# Editing a nanobody against a Campylobacter nucleotidyltransferase domain protein

The target was a polymerase beta nucleotidyltransferase domain-containing protein from Campylobacter ureolyticus. Its site combined an exposed strand, a neighboring helix and a cluster of aspartates.

Target sequence: MENLDNTHLPKGIQDKLIKKLKSLKPREIWIFGSYAKGTPKPSSDIDLFVIKKKIKKDFHEDIVNLRNELNKLGKKYGIDIDLFIDTKDLVEEKLLDEDEFYTSVFDGASRIYTKKDGINISILLQKKSWFDKIMQKVKIIFMKCFGIKDSDAKKNSEI

Starting nanobody: QVQLVESGGGLVQAGDSLRLACAASGITLSTYAVGWFRQAPGKEREYIARINRYDGSTYYADSVKGRYTISRDNAKNTAYLQMNSLKPEDTANYYCAAGLFYSSSKRPGHYQYWGQGTQVTVSS

The two are predicted to dock like this:
Amino acid sequence: MENLDNTHLPKGIQDKLIKKLKSLKPREIWIFGSYAKGTPKPSSDIDLFVIKKKIKKDFHEDIVNLRNELNKLGKKYGIDIDLFIDTKDLVEEKLLDEDEFYTSVFDGASRIYTKKDGINISILLQKKSWFDKIMQKVKIIFMKCFGIKDSDAKKNSEI
Amino acid sequence: QVQLVESGGGLVQAGDSLRLACAASGITLSTYAVGWFRQAPGKEREYIARINRYDGSTYYADSVKGRYTISRDNAKNTAYLQMNSLKPEDTANYYCAAGLFYSSSKRPGHYQYWGQGTQVTVSS
């Protein structure tokens, strides 16, 4: 069931989008961008983010037909359709790391399809902020007590 | 560190050809959509071409269709923009960009990585 509201899609296109995207065996389907935020313009795209559990080696060969079908549907409504696809684990990792792109995608996004156990975006963002604030205070107290300068040598995985 | 580095720009005369290259490091370019954009002074950035993730299918803006060809060499981790029959109107700074979408995005904000640009100047 939908856990978010505030999508401003033309009537009927949302159900058609979900029907076509189910061929990907998604765990979740999100709308983001202007249609999710309620600020669409005539030139606005429908921005979709599909979350899967895993992406198999041959998954990308399956996308060609879907991309063509989405392009046809978009032409029928006069609206371009943009599609992003990633795994649940990667999305969670990117949101916890405050990745600029992923954070902007899910800030104000609307989930239009979910299986059980979907991502709780609100909790992820809230936990990261609270944890960071506490760790910063601990860091400041420690540096004051021991005269140790802040060190920020982290390594990130490439996508 | 991901980097996209454009090269191949310069000064040419109308009717000439140029081939731009976009060399990538820190990512496997074939797993990204690669777009080319251009920006003339005082104008908004214009989407001109895209090569899609994995299958290499292509798309062109009407302003360059038939004159430009985008391609990708996976072994060199490099994308190319062949520009033929150049016109003074093609004068601009040309940017390559890489994005993780599976669709026909023309929007700069959907591209995660950008080059610094290479200047193309076409004299009459």
């Amino acid at each position: 069931m939908e856990n978010l509201d505030n999508t401003h899609l033309p009537k009927g296109i949302q159900d058609k989008l979900i029907k076509k995207l189910k061929s990907l065996k998604p765990r979740e389907i999100w709308i983001f961008g202007s249609y999710a935020k309620g600020t669409p313009k005539p030139s606005s795209d429908i921005d979709l983010f599909v979350i899967k559990k895993k992406i198999k080696k041959d998954f990308h060969e399956d996308i060609v037909n879907l991309r063509n079908e989405l392009n046809k549907l978009g032409k029928k409504y006069g609206i371009d359709i943009d599609l992003f696809i990633d795994t649940k684990d990667l999305v969670e990792e990117k949101l916890l790391d405050e990745d600029e792109f992923y954070t902007s995608v899910f800030d104000g996004a609307s989930r239009i399809y979910t299986k059980k156990d979907g991502i709780n975006i609100s909790i992820l963002l809230q936990k990261k902020s609270w944890f960071d604030k506490i760790m910063q205070k601990v860091k400041i107290i420690f540096m004051k007590c021991f005269g140790i300068k802040d060190s920020d040598a982290k390594k990130n995985s490439e996508i | 560190q991901v980097q996209l580095v454009e090269s191949g720009g310069g000064l040419v005369q109308a009717g000439d050809s140029l081939r731009l290259a976009c060399a990538a490091s820190g990512i496997t370019l074939s797993t990204y959509a690669v777009g080319w954009f251009r920006q003339a002074p005082g104008k908004e950035r214009e989407y001109i071409a895209r090569i899609n993730r994995y299958d290499g299918s292509t798309y062109y803006a009407d302003s360059v269709k038939g004159r430009y060809t985008i391609s990708r060499d996976n072994a060199k981790n490099t994308a190319y923009l062949q520009m033929n029959s150049l016109k003074p109107e093609d004068t601009a700074n040309y940017y390559c960009a890489a994005g993780l979408f599976y669709s026909s995005s023309k929007r700069p904000g959907h591209y995660q990585y950008w080059g610094q640009g290479t200047q193309v100047t076409v004299s009459s």

All structures and outcomes here were computed from a structural model, so they are plausible predictions that no experiment has checked. Residues are numbered sequentially along each chain, without an antibody numbering scheme.

At the start, the nanobody's CDR3 loop lay along target strand residues D82 to I85, while CDR2 met the target helix at H60 and R67. Each mutant was made from the template, meaning the best design so far, and compared with it.

1. The first mutant combined Y32->H in CDR1 with Y54->D in CDR2 and scored below the template. Binder Y32 had made no steady target contact, while Y54 had rested against target H60. Losing that aromatic contact may have mattered, but the edits came together and the mutant could not be placed reliably.

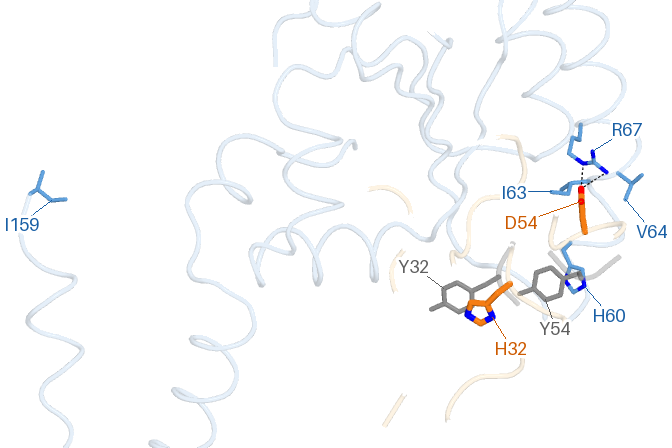
Y54->D and Y32->H with target H60, I63, V64 and R67; close-ups show old side chains in gray, new ones in orange and target residues in blue. Each close-up shows one of several predicted models, with close polar atoms joined by dashes; the discussion ignores those that don't recur across predictions.

2. K106->S in CDR3 scored below the template. The lysine had only grazed target D80, and the serine's position was uncertain. So faint a contact explained little, although a positive charge may have suited this acidic surface.

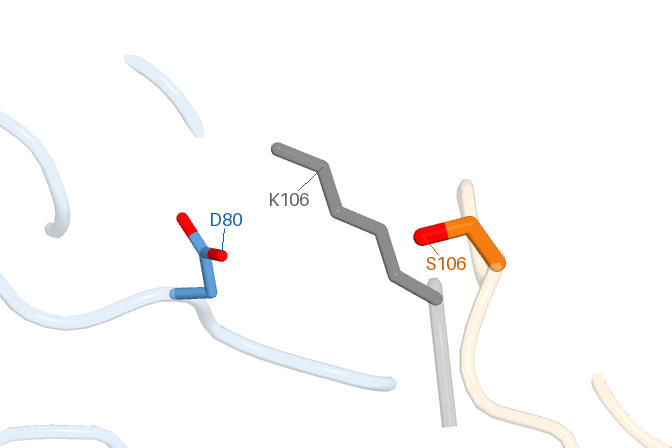
K106->S with target D80.

3. With Y54->Q alone, the nanobody scored below the template. No dependable pose emerged for glutamine, but the result suggested that a flexible amide was a poor substitute for a flat ring against target H60.

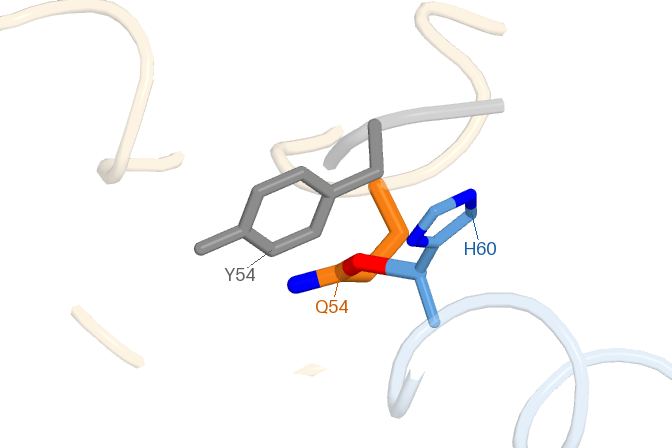
Y54->Q with target H60.

4. The CDR3 edit R107->P gave a mutant that scored below the template. Arginine had formed salt bridges with target D45 and D47. Proline, whose placement was unresolved, carries no charge and restricts the backbone, and either property could have been responsible.

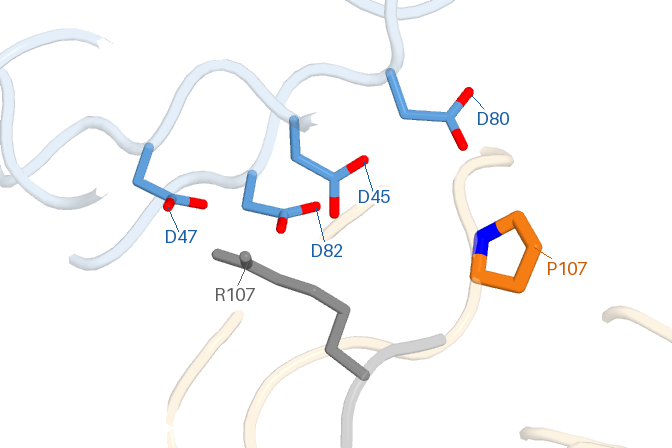
R107->P, with the mutant laid onto the template's pose, near target D45, D47, D80 and D82.

5. Made together in CDR3, Y102->R and S103->V scored far below the template. Binder Y102 had nestled among target H60, I63, L83 and I85, hydrogen bonding to H60 and pairing its backbone with that of L83. Binder S103 had hydrogen bonded to target D82 and the L83 backbone. Putting charge into a largely hydrophobic patch or removing serine's hydroxyl could each have hurt; neither edit was tested alone, and the new contacts were unclear.

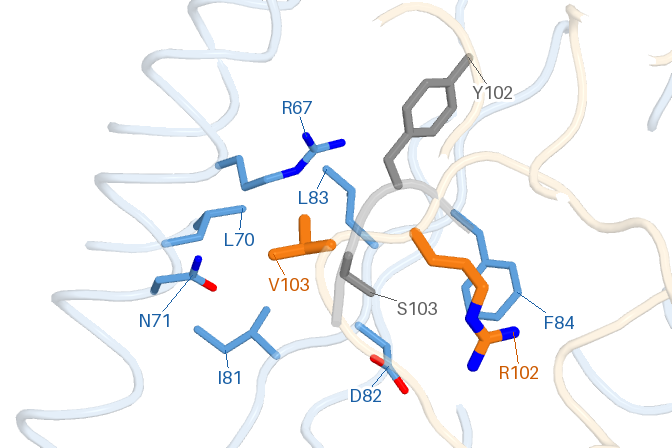
Y102->R and S103->V with target R67, N71 and I81 to F84.

6. Pairing Y54->Q with the CDR3 edit H110->K produced a mutant that scored below the template. Histidine had hydrogen bonded to target D47 and D82 and leaned on F84. The mutant had no trustworthy pose, and because Y54->Q had already lost ground alone, lysine's own effect remained unknown.

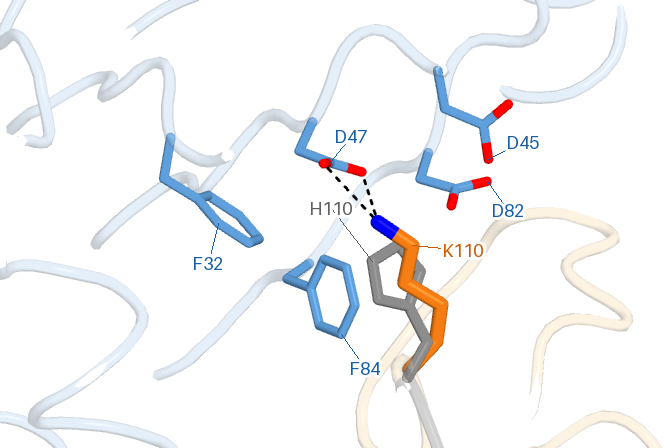
H110->K with target F32, D45, D47, D82 and F84.

7. F101->R in CDR3 scored far below the template. Binder F101 had lain against target F84, a contact between two hydrophobic rings. Arginine could not be positioned with confidence, and its charged, flexible side chain probably made a poor partner for that surface.

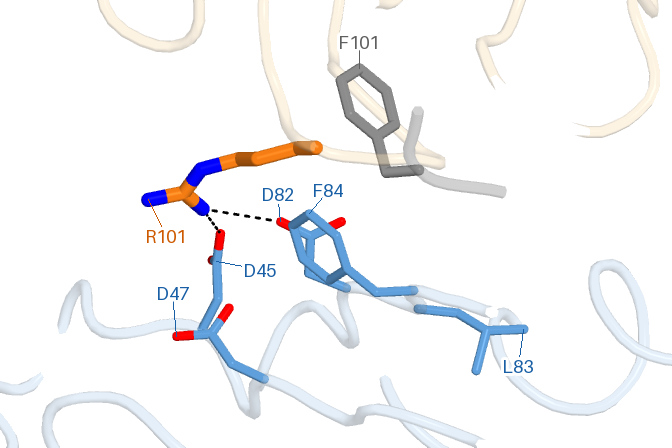
F101->R with target D45, D47, D82, L83 and F84.

8. The H110->F mutant scored below the template. Its pose was uncertain, but phenylalanine cannot reproduce histidine's hydrogen bonds to target D47 and D82. A ring alone was apparently not enough beside these carboxylates.

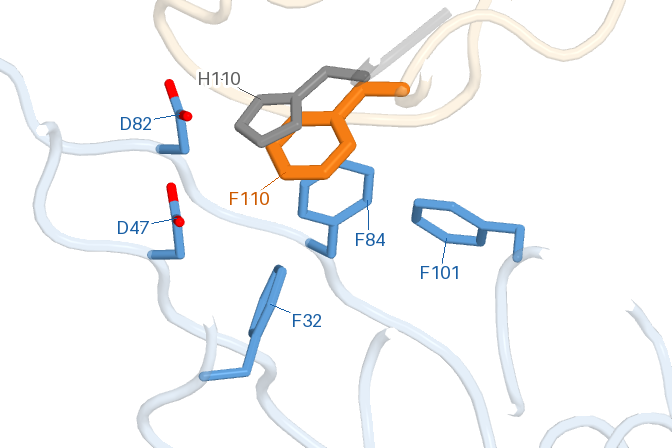
H110->F with target F32, D47, D82, F84 and F101.

9. S103->T scored about level with the template and was not kept. Threonine retained the hydrogen bond to the target L83 backbone, added one to the I81 backbone and touched R67. It gave up serine's bond to target D82, which binder S105 now engaged instead. These changes seemed to balance out.

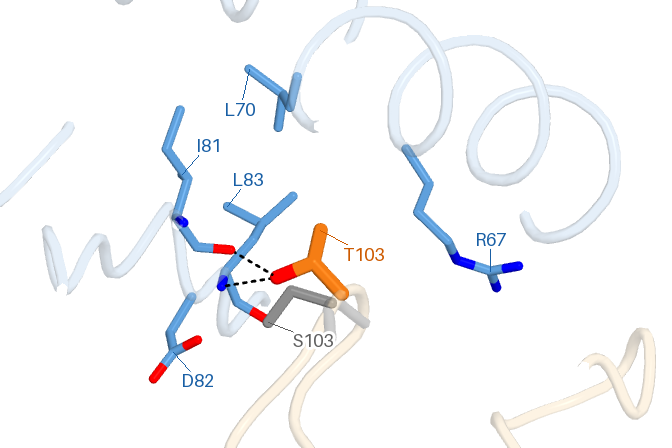
S103->T with target R67, I81, D82 and L83.

10. At the same position, S103->N scored above the template. Like threonine, asparagine left target D82, contacted R67 and L83, and hydrogen bonded to the I81 backbone. It also paired backbones with target L83 and reached N71 with a hydrogen bond. The longer amide probably helped by linking the target's strand and helix. This mutant became the template.

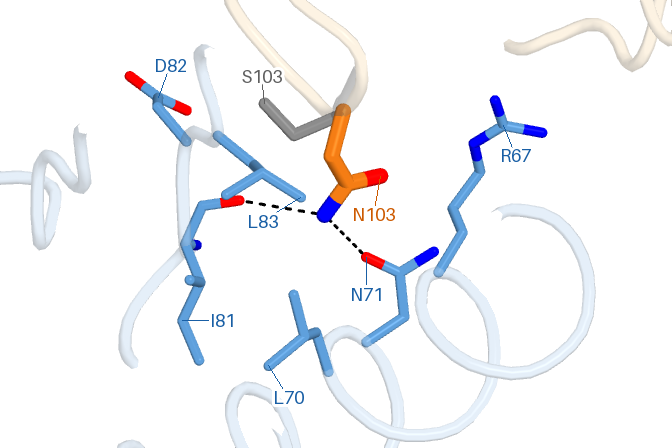
S103->N with target R67, N71, I81, D82 and L83.

11. A mutant carrying Y54->F and Y102->W scored above the template. Phenylalanine preserved the contact with target H60. In the template, binder Y102 had sat against target F59, I63, L83 and I85, with its backbone bonded to R67 and L83. Tryptophan kept all of this, spread onto target H60 and F84, and hydrogen bonded to the I85 backbone; binder S105 also gained a bond to target D82. The larger ring's fuller fit was a plausible cause, though neither edit was isolated. Both were carried forward.

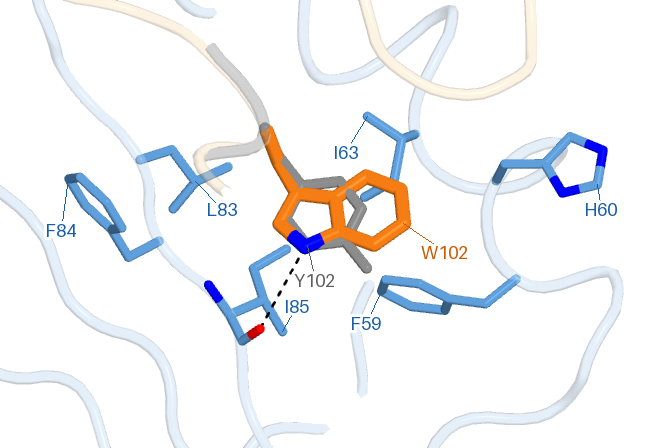
Y102->W with target F59, H60, I63, L83, F84 and I85.

12. With S104->R in CDR3, the design scored far below the template. Serine had only brushed target I81 and D82, and arginine had no reliable placement. The contacts did not explain the drop, though the loop may have needed a small residue here.

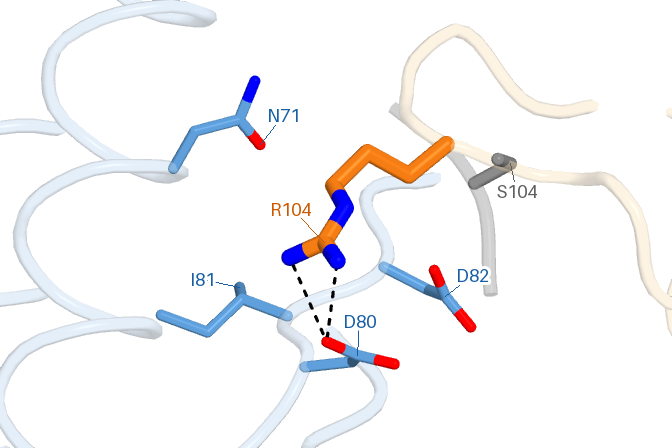
S104->R with target N71, D80, I81 and D82.

13. H110->R scored roughly even with the template, so histidine stayed. Arginine replaced a hydrogen bond to target D82 with salt bridges to D47 and D82, while still touching F84. Set beside H110->F, this suggested that the position favored a hydrogen bond donor, with no clear benefit from added charge.

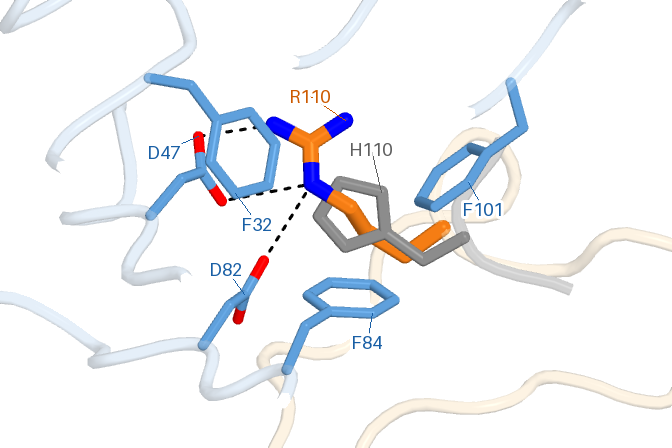
H110->R with target F32, D47, D82, F84 and F101.

14. The reversion N103->S scored far below the template. Asparagine had bonded to target N71 and the backbones of I81 and L83. The mutant's pose was unresolved, but serine was probably too short to span strand and helix.

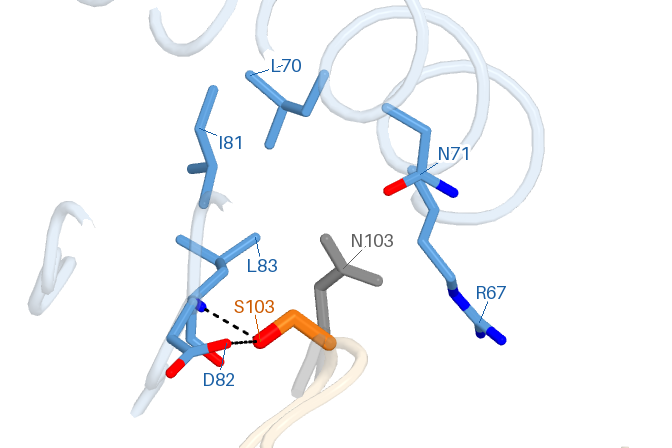
N103->S with target R67, N71, I81, D82 and L83.

15. The S104->E mutant scored far below the template. Serine's light contact with target I81 and D82 gave way to an uncertain pose. Repulsion from D82 was possible, but since arginine had also fared badly, size or loop shape was the likelier shared explanation.

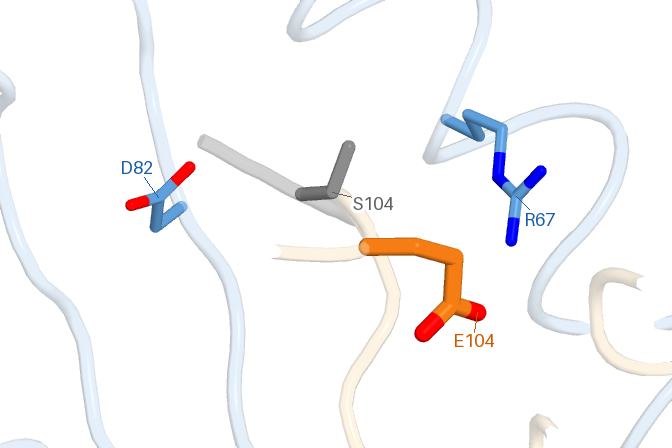
S104->E with target R67 and D82.

16. L100->N in CDR3 scored above the template. Leucine had lacked a steady target partner, whereas asparagine hydrogen bonded to the target's Y102. Elsewhere, binder N52 lost contact with target R67, and binder S105 lost its bond to target D82. The new polar contact apparently outweighed those losses, and the edit joined the template.

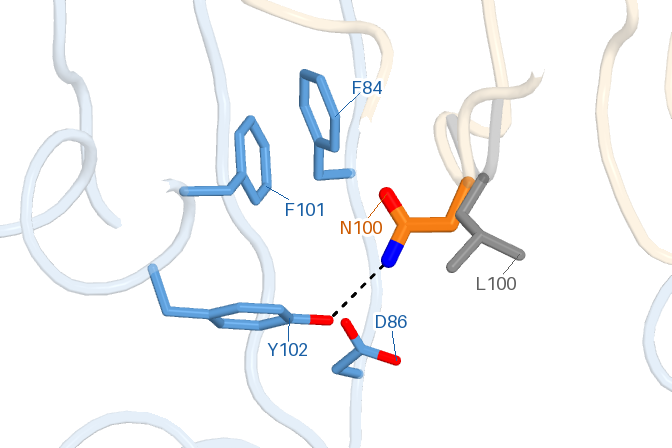
L100->N with target F84, D86, F101 and Y102.

17. Repeated on this new template, N103->S scored far below it. Serine contacted target D82 and L83 and still bonded to the L83 backbone, but it lost asparagine's contact with R67 and its bonds to N71 and the I81 backbone. This supported the idea that the link between strand and helix mattered.

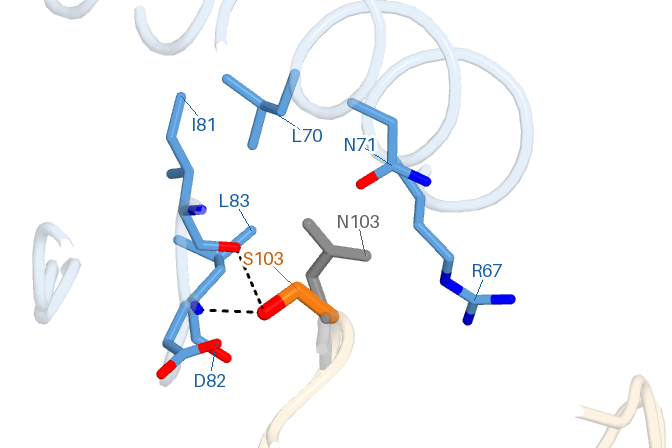
N103->S with target R67, L70, N71 and I81 to L83.

The best design was mutant 16, which carried Y54->F, L100->N, Y102->W and S103->N. It scored far above the starting nanobody, and its interface was predicted with moderate confidence.

Final sequence: QVQLVESGGGLVQAGDSLRLACAASGITLSTYAVGWFRQAPGKEREYIARINRFDGSTYYADSVKGRYTISRDNAKNTAYLQMNSLKPEDTANYYCAAGNFWNSSKRPGHYQYWGQGTQVTVSS

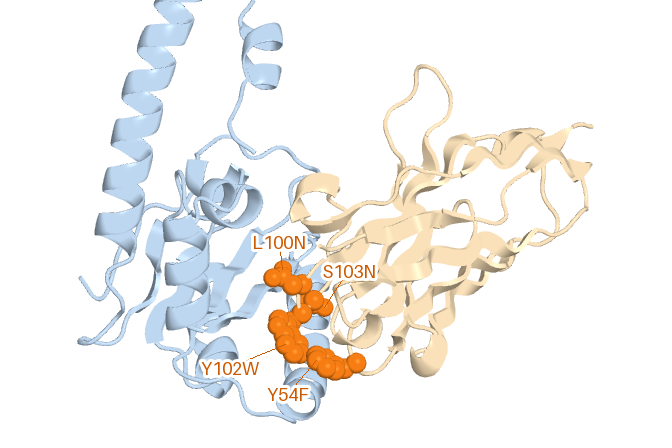
The whole final complex, with the target in pale blue, the binder in pale orange and side chains that differ from the start as orange spheres.

The predictions favored a binder whose CDR3 positions 100 to 103 carried the interface, pairing backbones with the target strand at L83. They favored an amide at 100 for target Y102, a hydrophobic ring at 101 for target F84, and asparagine at 103 to join target N71 to the strand. A large aromatic at 102 covered the patch around target I63, L83 and I85, although tryptophan was only tested together with Y54->F.

Around this core, the preferred binder residues were an aromatic at 54 against target H60, histidine or arginine at 110 facing target D82, and a small serine at 104. Binder D55, never edited, kept its salt bridge with target R67. The basic binder residues K106 and R107 were also favored over their replacements, though of the two only K106 held a salt bridge in the final model, with target D80. The predictions argued against putting charge into the aromatic core, shortening 103 to serine, placing long charged side chains at 104, or removing the hydrogen bond donor at 110.